Q: How does a nanobody grip a site that mixes greasy side chains, which favor burial, with acidic ones, which favor water? The target is a HicA family addiction module toxin from a Bacteroidales bacterium.

Target: MKFKIKINEDTSFSDIRLELENLRAAPVTEIPLNHLRKIIEFLGASEVPASGSSVRFRHHILDDHPYYHGYFQIHKIHKGGDKDQIKKNDYSRILHPTLITIIELLEK

Starting nanobody: QVQLVESGGGLVQAGGSLRLSCTASGRTSSIQLMAWFRQAPGKERDRVSAIRVSDGITWYHDSVKGRFTISRDNAKNTVYLQMNSLKPEDTAVYYCAASLANRLREASDANYWGQGTQVTVSS

Structure prediction before any mutation:
Amino acid sequence: MKFKIKINEDTSFSDIRLELENLRAAPVTEIPLNHLRKIIEFLGASEVPASGSSVRFRHHILDDHPYYHGYFQIHKIHKGGDKDQIKKNDYSRILHPTLITIIELLEK
Amino acid sequence: QVQLVESGGGLVQAGGSLRLSCTASGRTSSIQLMAWFRQAPGKERDRVSAIRVSDGITWYHDSVKGRFTISRDNAKNTVYLQMNSLKPEDTAVYYCAASLANRLREASDANYWGQGTQVTVSS
Repeated sequence: MKFKIKINEDTSFSDIRLELENLRAAPVTEIPLNHLRKIIEFLGASEVPASGSSVRFRHHILDDHPYYHGYFQIHKIHKGGDKDQIKKNDYSRILHPTLITIIELLEK
Repeated sequence: QVQLVESGGGLVQAGGSLRLSCTASGRTSSIQLMAWFRQAPGKERDRVSAIRVSDGITWYHDSVKGRFTISRDNAKNTVYLQMNSLKPEDTAVYYCAASLANRLREASDANYWGQGTQVTVSS
């Protein structure tokens, strides 16, 4: 499974939505954290300090959101270096709906 | 929220120069991209130039390359558009725009707009 998306100024939110769905549908158990970081940063989030296995992000579009209060996070599987992974089930349950929410807010 | 205020528009003869300024205030740390758009009468609002806040990478519409320069003063949260060798077809209302994502290609991508400043280039 090749986790590559070309992200540049021509990348649309439709392209991102398609990739997010492809990741949810992919026959894998884990998704590379760095692949998700590219998507998250494209949407305007910044990674912030977190403890342990947590990976935490700030997006200002979420500042007044009653659930997120400007932040979201997910647990990583530590592999070392640039090889950390996210469980596919955690992506689907937590990160996918969060990123869709961010896109919807950005498009309003 | 974010507020954008433009200044520097006016009347200038063809071949002349103007410098537009756009100052952002409010939650400015949320801005990922800033851009200048322009709208001539009867036309759509089109992107003239953009700059990415994080690293200063710039983009230009082909019709302004070599004549217009976008720049940013990070300390002042201000974006400039230096417009040289102005032509009558540059006549438009110029709008500052900001995006909270790393996309600001079309007007619908903008999360915030300024009120606009008129630029009129006479022959």

A: It needs both kinds of chemistry. With each chain numbered sequentially, the binder's Ala101 sits against the target's helical Phe13, Leu43 and Leu106, while binder Arg27, Arg47 and Arg105 pair with acidic residues. All structures and binding effects here are a prediction model's informed guesses, not measurements.

Q: Weaker or stronger: the binder with L100E+R103Y?

A: Much weaker, as predicted, with no reliable pose. In CDR3, Leu100 grazes a largely nonpolar target patch, and Arg103 hydrogen-bonds to the target's Thr11 backbone. Either burying a charge or losing that bond could be responsible.

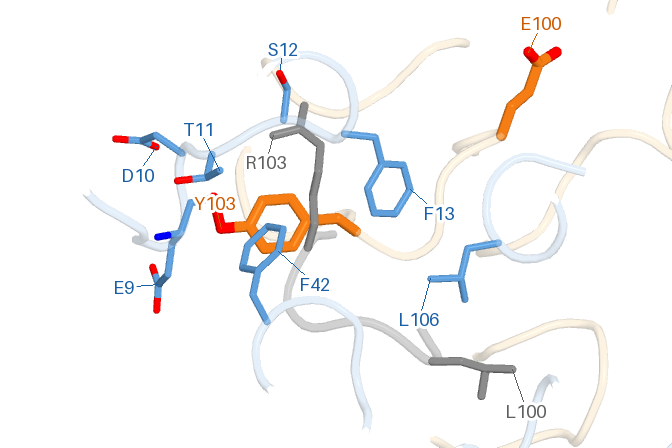
R103Y and L100E near target Thr11, Phe42 and Leu106, with old side chains gray, new ones orange and target residues blue. Each close-up shows one of several predicted models, with close polar atoms joined by dashes; a bond that most other predictions lack is treated as absent in the text.

Q: Is S30N+R105F bad news for binding?

A: Yes, predicted binding suffers badly. Ser30 in CDR1 rests on target His60, and Arg105 in CDR3 forms salt bridges with target Glu9 and Asp10. Phenylalanine cannot replace that charge, though the variant's placement is too uncertain to assign blame.

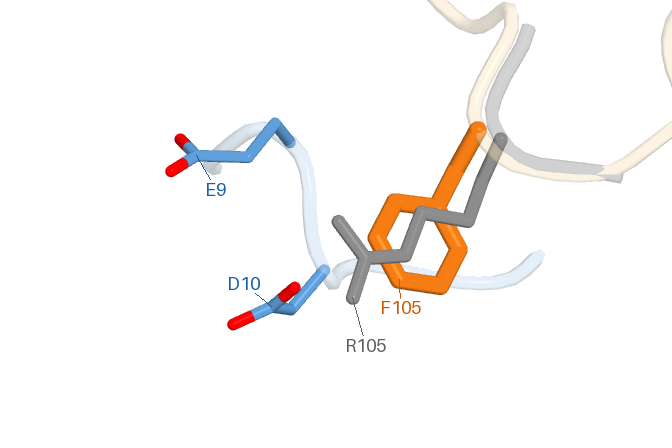
R105F beside target Glu9 and Asp10.

Q: Is L100M+N102D+R105D expected to keep, gain or lose binding?

A: Likely to lose a great deal, and no clear pose emerges. Asn102 in CDR3 hydrogen-bonds to the backbone of target Glu41 and Phe42. Both new aspartates would face acidic surroundings, so repulsion is plausible.

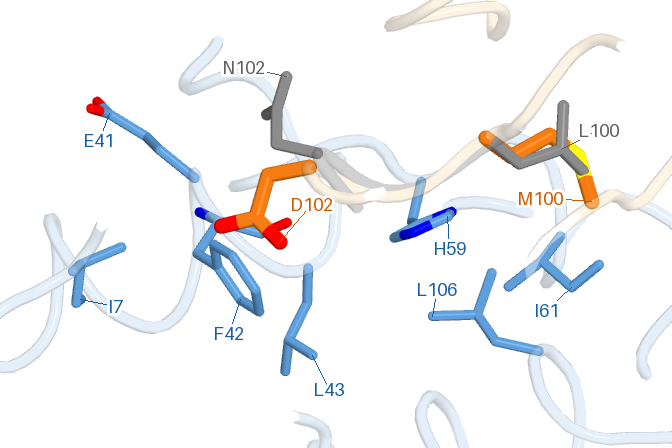
L100M and N102D, laid onto the earlier design's pose, near target Glu41, Phe42 and Ile61.

Q: Assume S29E+L100I is introduced. Is binding predicted to drop?

A: Yes, sharply, with no settled pose. Ser29 in CDR1 only brushes target His60, and the binder's Leu100 also makes light contact, so the contacts don't explain this result.

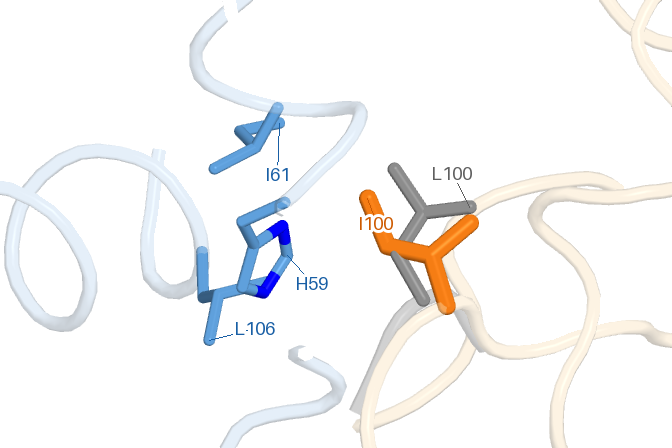
L100I near target His59, Ile61 and Leu106.

Q: Weaker or stronger with S30N+W59N+N111V?

A: Far weaker in the prediction, and not reliably placed. Trp59 in CDR2 lies against target Glu9 and hydrogen-bonds to it, while Asn111 in CDR3 bonds to the target's Leu106 backbone. Asparagine lacks the ring's surface and valine's side chain cannot hydrogen-bond, so both contacts may suffer.

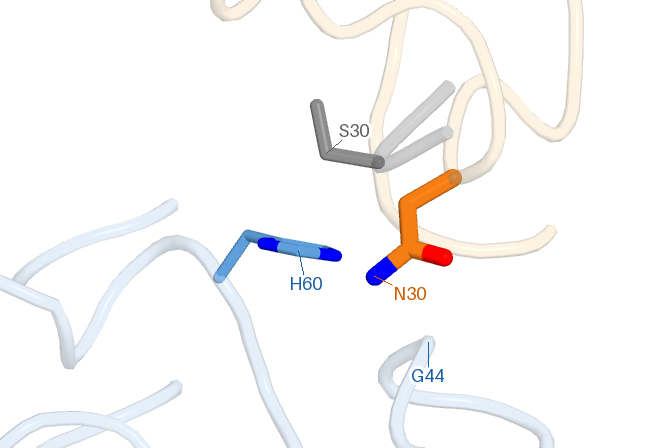
S30N near target Gly44 and His60.

Q: Is N102Q bad news?

A: No, good news: predicted binding rises, and this becomes the running best. Gln102 keeps the packing and backbone-to-backbone bond with target Phe42 but drops the bond to Glu41. The longer amide may fit more comfortably, though its contacts don't explain the gain.

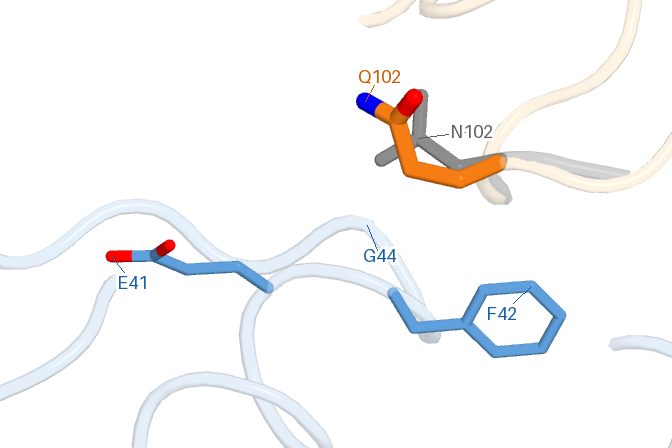
N102Q beside target Glu41, Phe42 and Gly44.

Q: Building on that, should W59R+Q102L+R103S keep, gain or lose binding?

A: Likely to lose heavily, with no dependable pose. The binder's Gln102 and Arg103 both lean on target Phe42, and Arg103 now bonds to the backbone of target Asp10 and Thr11. Serine probably cannot reach that far, but the Trp59 ring disappears in the same step.

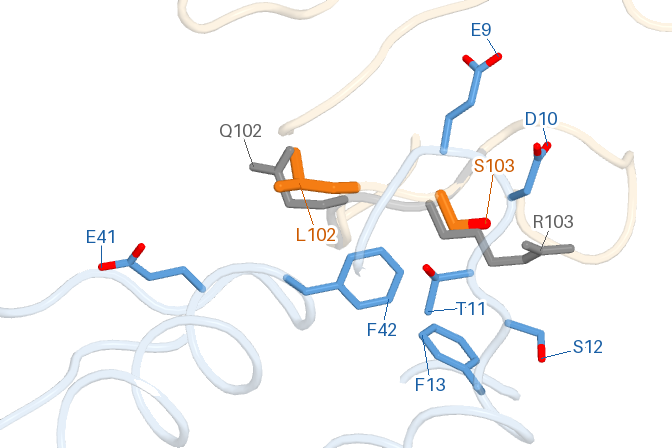
R103S and Q102L near target Asp10, Thr11 and Phe42.

Q: Suppose R103H+N111R goes in. Does predicted binding drop?

A: Yes, steeply. His103 keeps the target's Thr11 bond and Phe42 contact and adds Phe13, but loses the Asp10 bond and the packing against Thr11 and Ser12. Arg111 bonds to the target backbone at Leu105 and Lys108 instead of Leu106, and binder Arg105 gains packing against target Glu9. The new contacts apparently cannot replace the old.

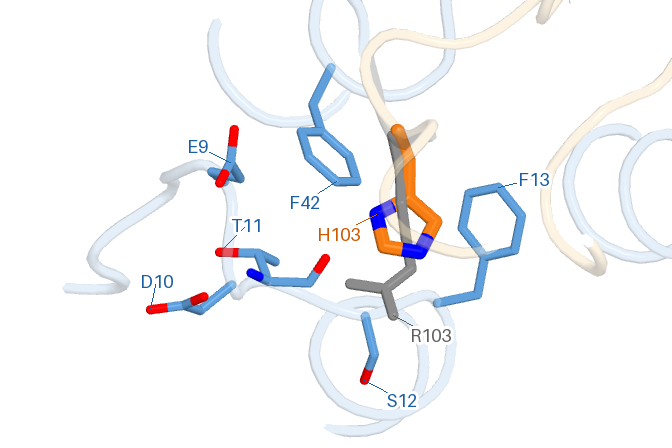
R103H among target Asp10, Thr11, Phe13 and Phe42.

Q: Weaker or stronger: the binder with W59V?

A: Predicted weaker. Valine hardly reaches target Glu9, giving up both packing and a hydrogen bond. Binder Leu100 settles against target Ile61, seemingly too little compensation.

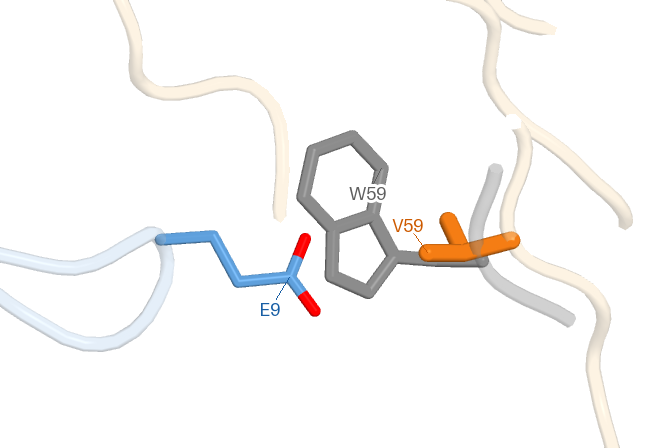
W59V beside target Glu9.

Q: Does S29N+A101S+N111W spell trouble?

A: Yes, modelled binding suffers greatly, and the pose becomes uncertain. Serine would bring a hydroxyl among the target's nonpolar Phe13, Leu43 and Leu106, while tryptophan replaces a small amide bonded to Leu106. Either could be costly.

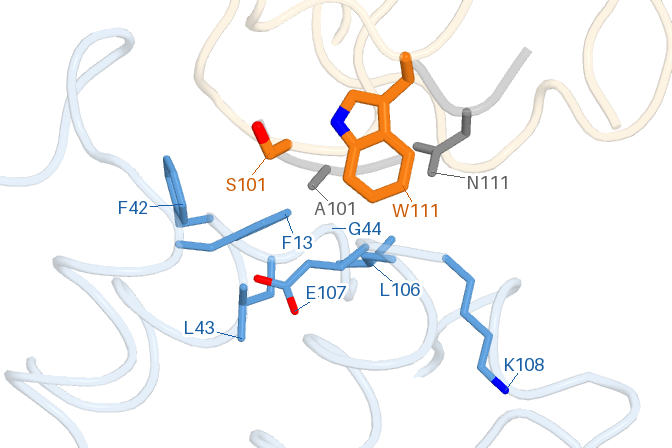
A101S and N111W near target Phe13, Leu43 and Leu106.

Q: Would L100F+R105G keep, gain or lose binding?

A: Likely to lose much of it, with no convincing pose. Glycine removes the salt bridge to target Asp10 and may loosen CDR3, while phenylalanine may crowd the patch that leucine skims.

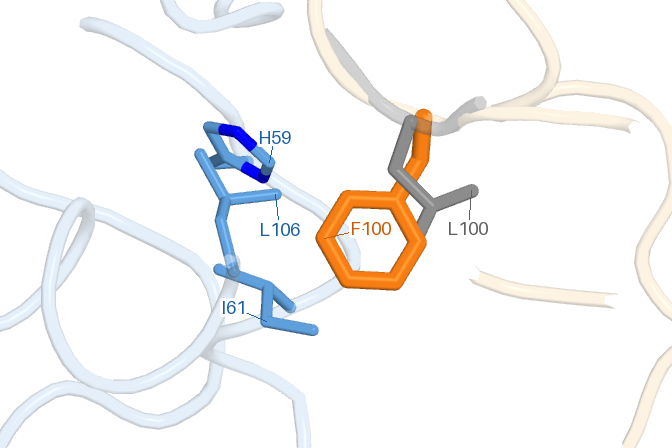
L100F, laid onto the earlier design's pose, near target His59, Ile61 and Leu106.

Q: Assume S29A+R103L+N111F. Is binding predicted to fall?

A: Yes, a long way, leaving the placement unresolved. Nonpolar side chains cannot hydrogen-bond to the target backbone as Arg103 and Asn111 can, a plausible cause that this step doesn't isolate.

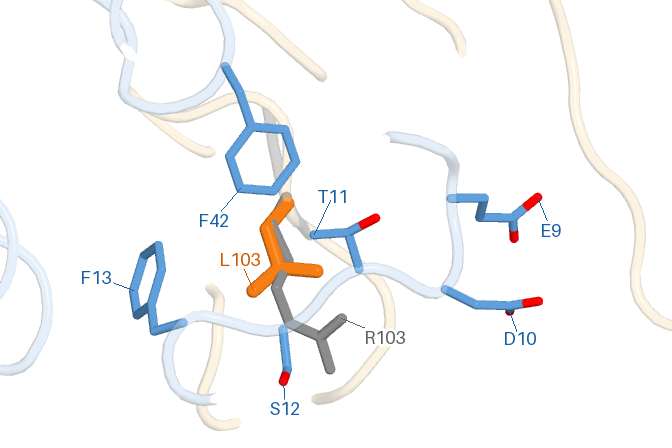
R103L near target Asp10, Thr11, Ser12 and Phe42.

Q: Weaker or stronger with S30K+Q32W+R105I?

A: Much weaker, by prediction, with no trustworthy pose. In CDR1, Ser30 and Gln32 lie against target His60 and Gly44, where bulkier residues may not fit. Isoleucine also forfeits the salt bridge to target Asp10.

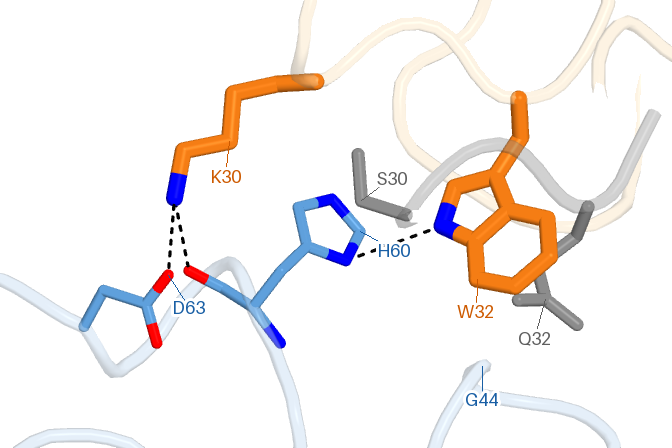
Q32W and S30K near target Gly44, His60 and Asp63.

Q: Is L100Y alone bad news?

A: Yes, predicted binding suffers severely, and no pose is clear. Leu100 only skims target Leu43, Gly44, His59, Ile61 and Leu106, yet replacing it is enough. Variants carrying glutamate, methionine, isoleucine or phenylalanine here also fare badly, albeit alongside other mutations, so leucine's particular shape may matter.

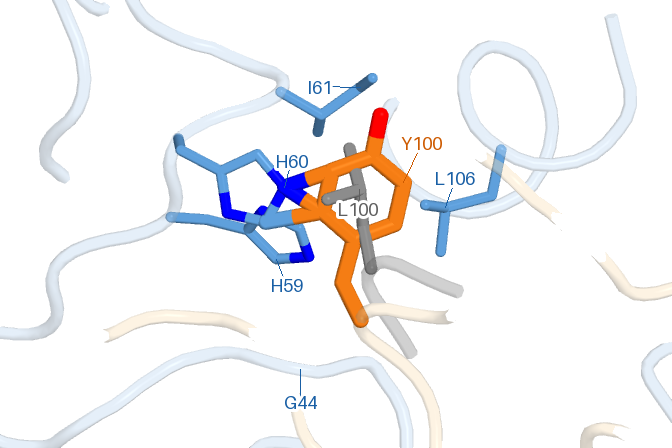
L100Y among target Gly44, His59, Ile61 and Leu106.

Q: Is Q32L+N111Q expected to keep, gain or lose binding?

A: Likely to gain, and both mutations join the running best. Leu32 still rests on target Gly44. Gln111 keeps the backbone bond to target Leu106 and adds packing there, although binder Trp59 loses its bond to target Glu9. The longer amide may help, but so may the greasier leucine.

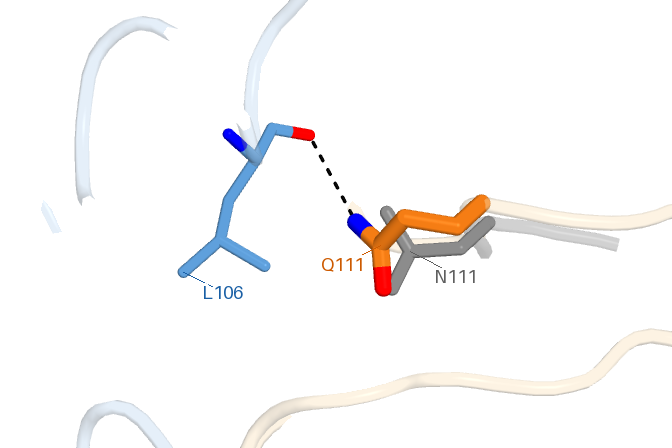
N111Q beside target Leu106.

Q: Suppose R105Y is added. Does predicted binding drop?

A: Yes, it drops. The salt bridge to target Asp10 gives way to a glancing contact with Glu9 and Asp10, suggesting that this acidic loop prefers a positive partner.

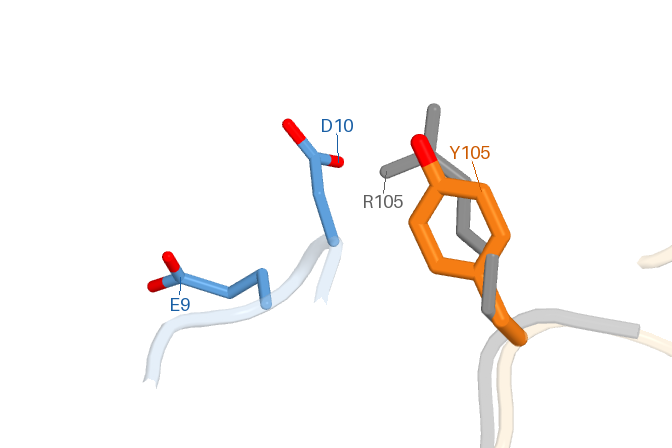
R105Y beside target Glu9 and Asp10.

Q: Weaker or stronger: the binder with R27K+S29D+I57T?

A: Predicted stronger, making it the running best. Lys27 in CDR1 preserves the salt bridge to target Asp63, Asp29 still only brushes target His60, and position 57 in CDR2 has no steady contact before or after. Binder Arg103 gains a bond to the target's Glu9 backbone, so the benefit may be indirect, with no single mutation to credit.

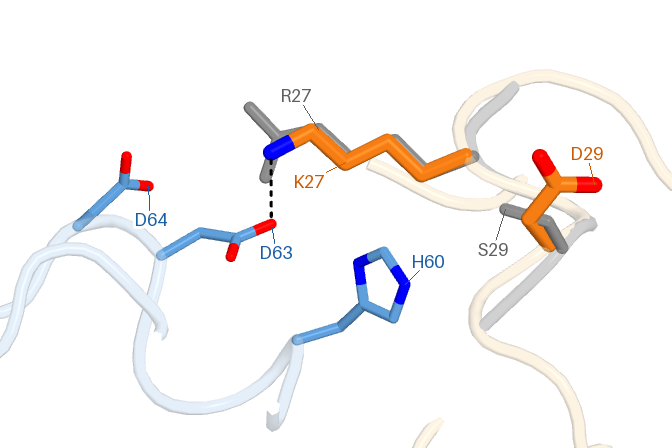
R27K and S29D near target His60, Asp63 and Asp64.

Q: Is K27H bad news for binding?

A: Yes, predicted binding suffers. The salt bridge to target Asp63 vanishes, as does a hydrogen bond from binder Gln1 to target Asp64. Histidine is probably too short and too seldom charged to stand in for lysine or arginine.

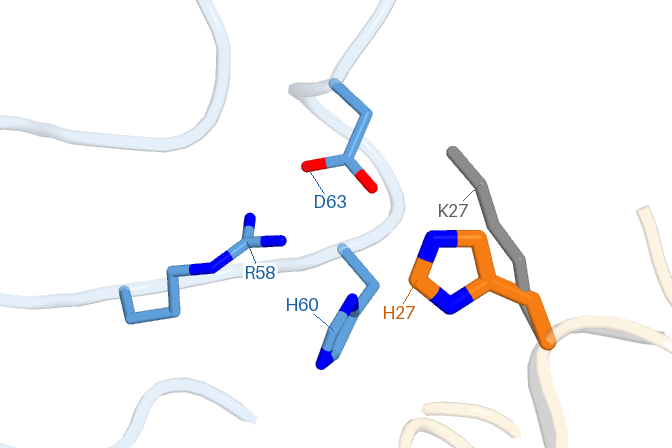
K27H near target Arg58, His60 and Asp63.

Q: Which design comes out best?

A: The one carrying R27K+S29D+Q32L+I57T+N102Q+N111Q, predicted to bind far better than the start, with a confidently modelled interface.

Its sequence: QVQLVESGGGLVQAGGSLRLSCTASGKTDSILLMAWFRQAPGKERDRVSAIRVSDGTTWYHDSVKGRFTISRDNAKNTVYLQMNSLKPEDTAVYYCAASLAQRLREASDAQYWGQGTQVTVSS

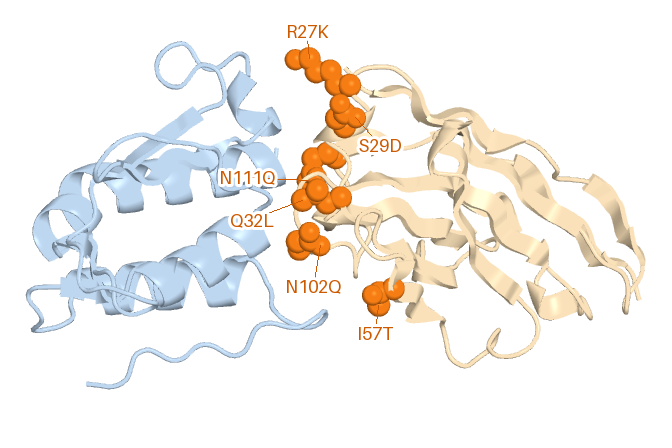
The whole final complex, with the target pale blue, the binder pale orange and side chains that differ from the start as orange spheres.

Q: What does this target want from a binder?

A: The predictions favor a closely fitted CDR3: Leu100 against target Ile61, small nonpolar Ala101 against target Phe13, Leu43 and Leu106, and Gln102 on target Phe42. Long hydrogen-bond donors suit the target's backbone, with Arg103 at Glu9 through Thr11 and Gln111 at Leu106. Nearby, binder Ser30 and Leu32 cover target His60 and Gly44.

At the acidic edges, they favor positive Lys27 opposite target Asp63, and framework Arg47 plus aromatic Trp59 at target Glu9. Binder Arg105 also seems worth keeping, although its salt bridge is not among the final contacts. They disfavor removing those charges, shrinking Trp59 or replacing Leu100. Every variant lacking Arg103 fares poorly too, though always with other mutations present.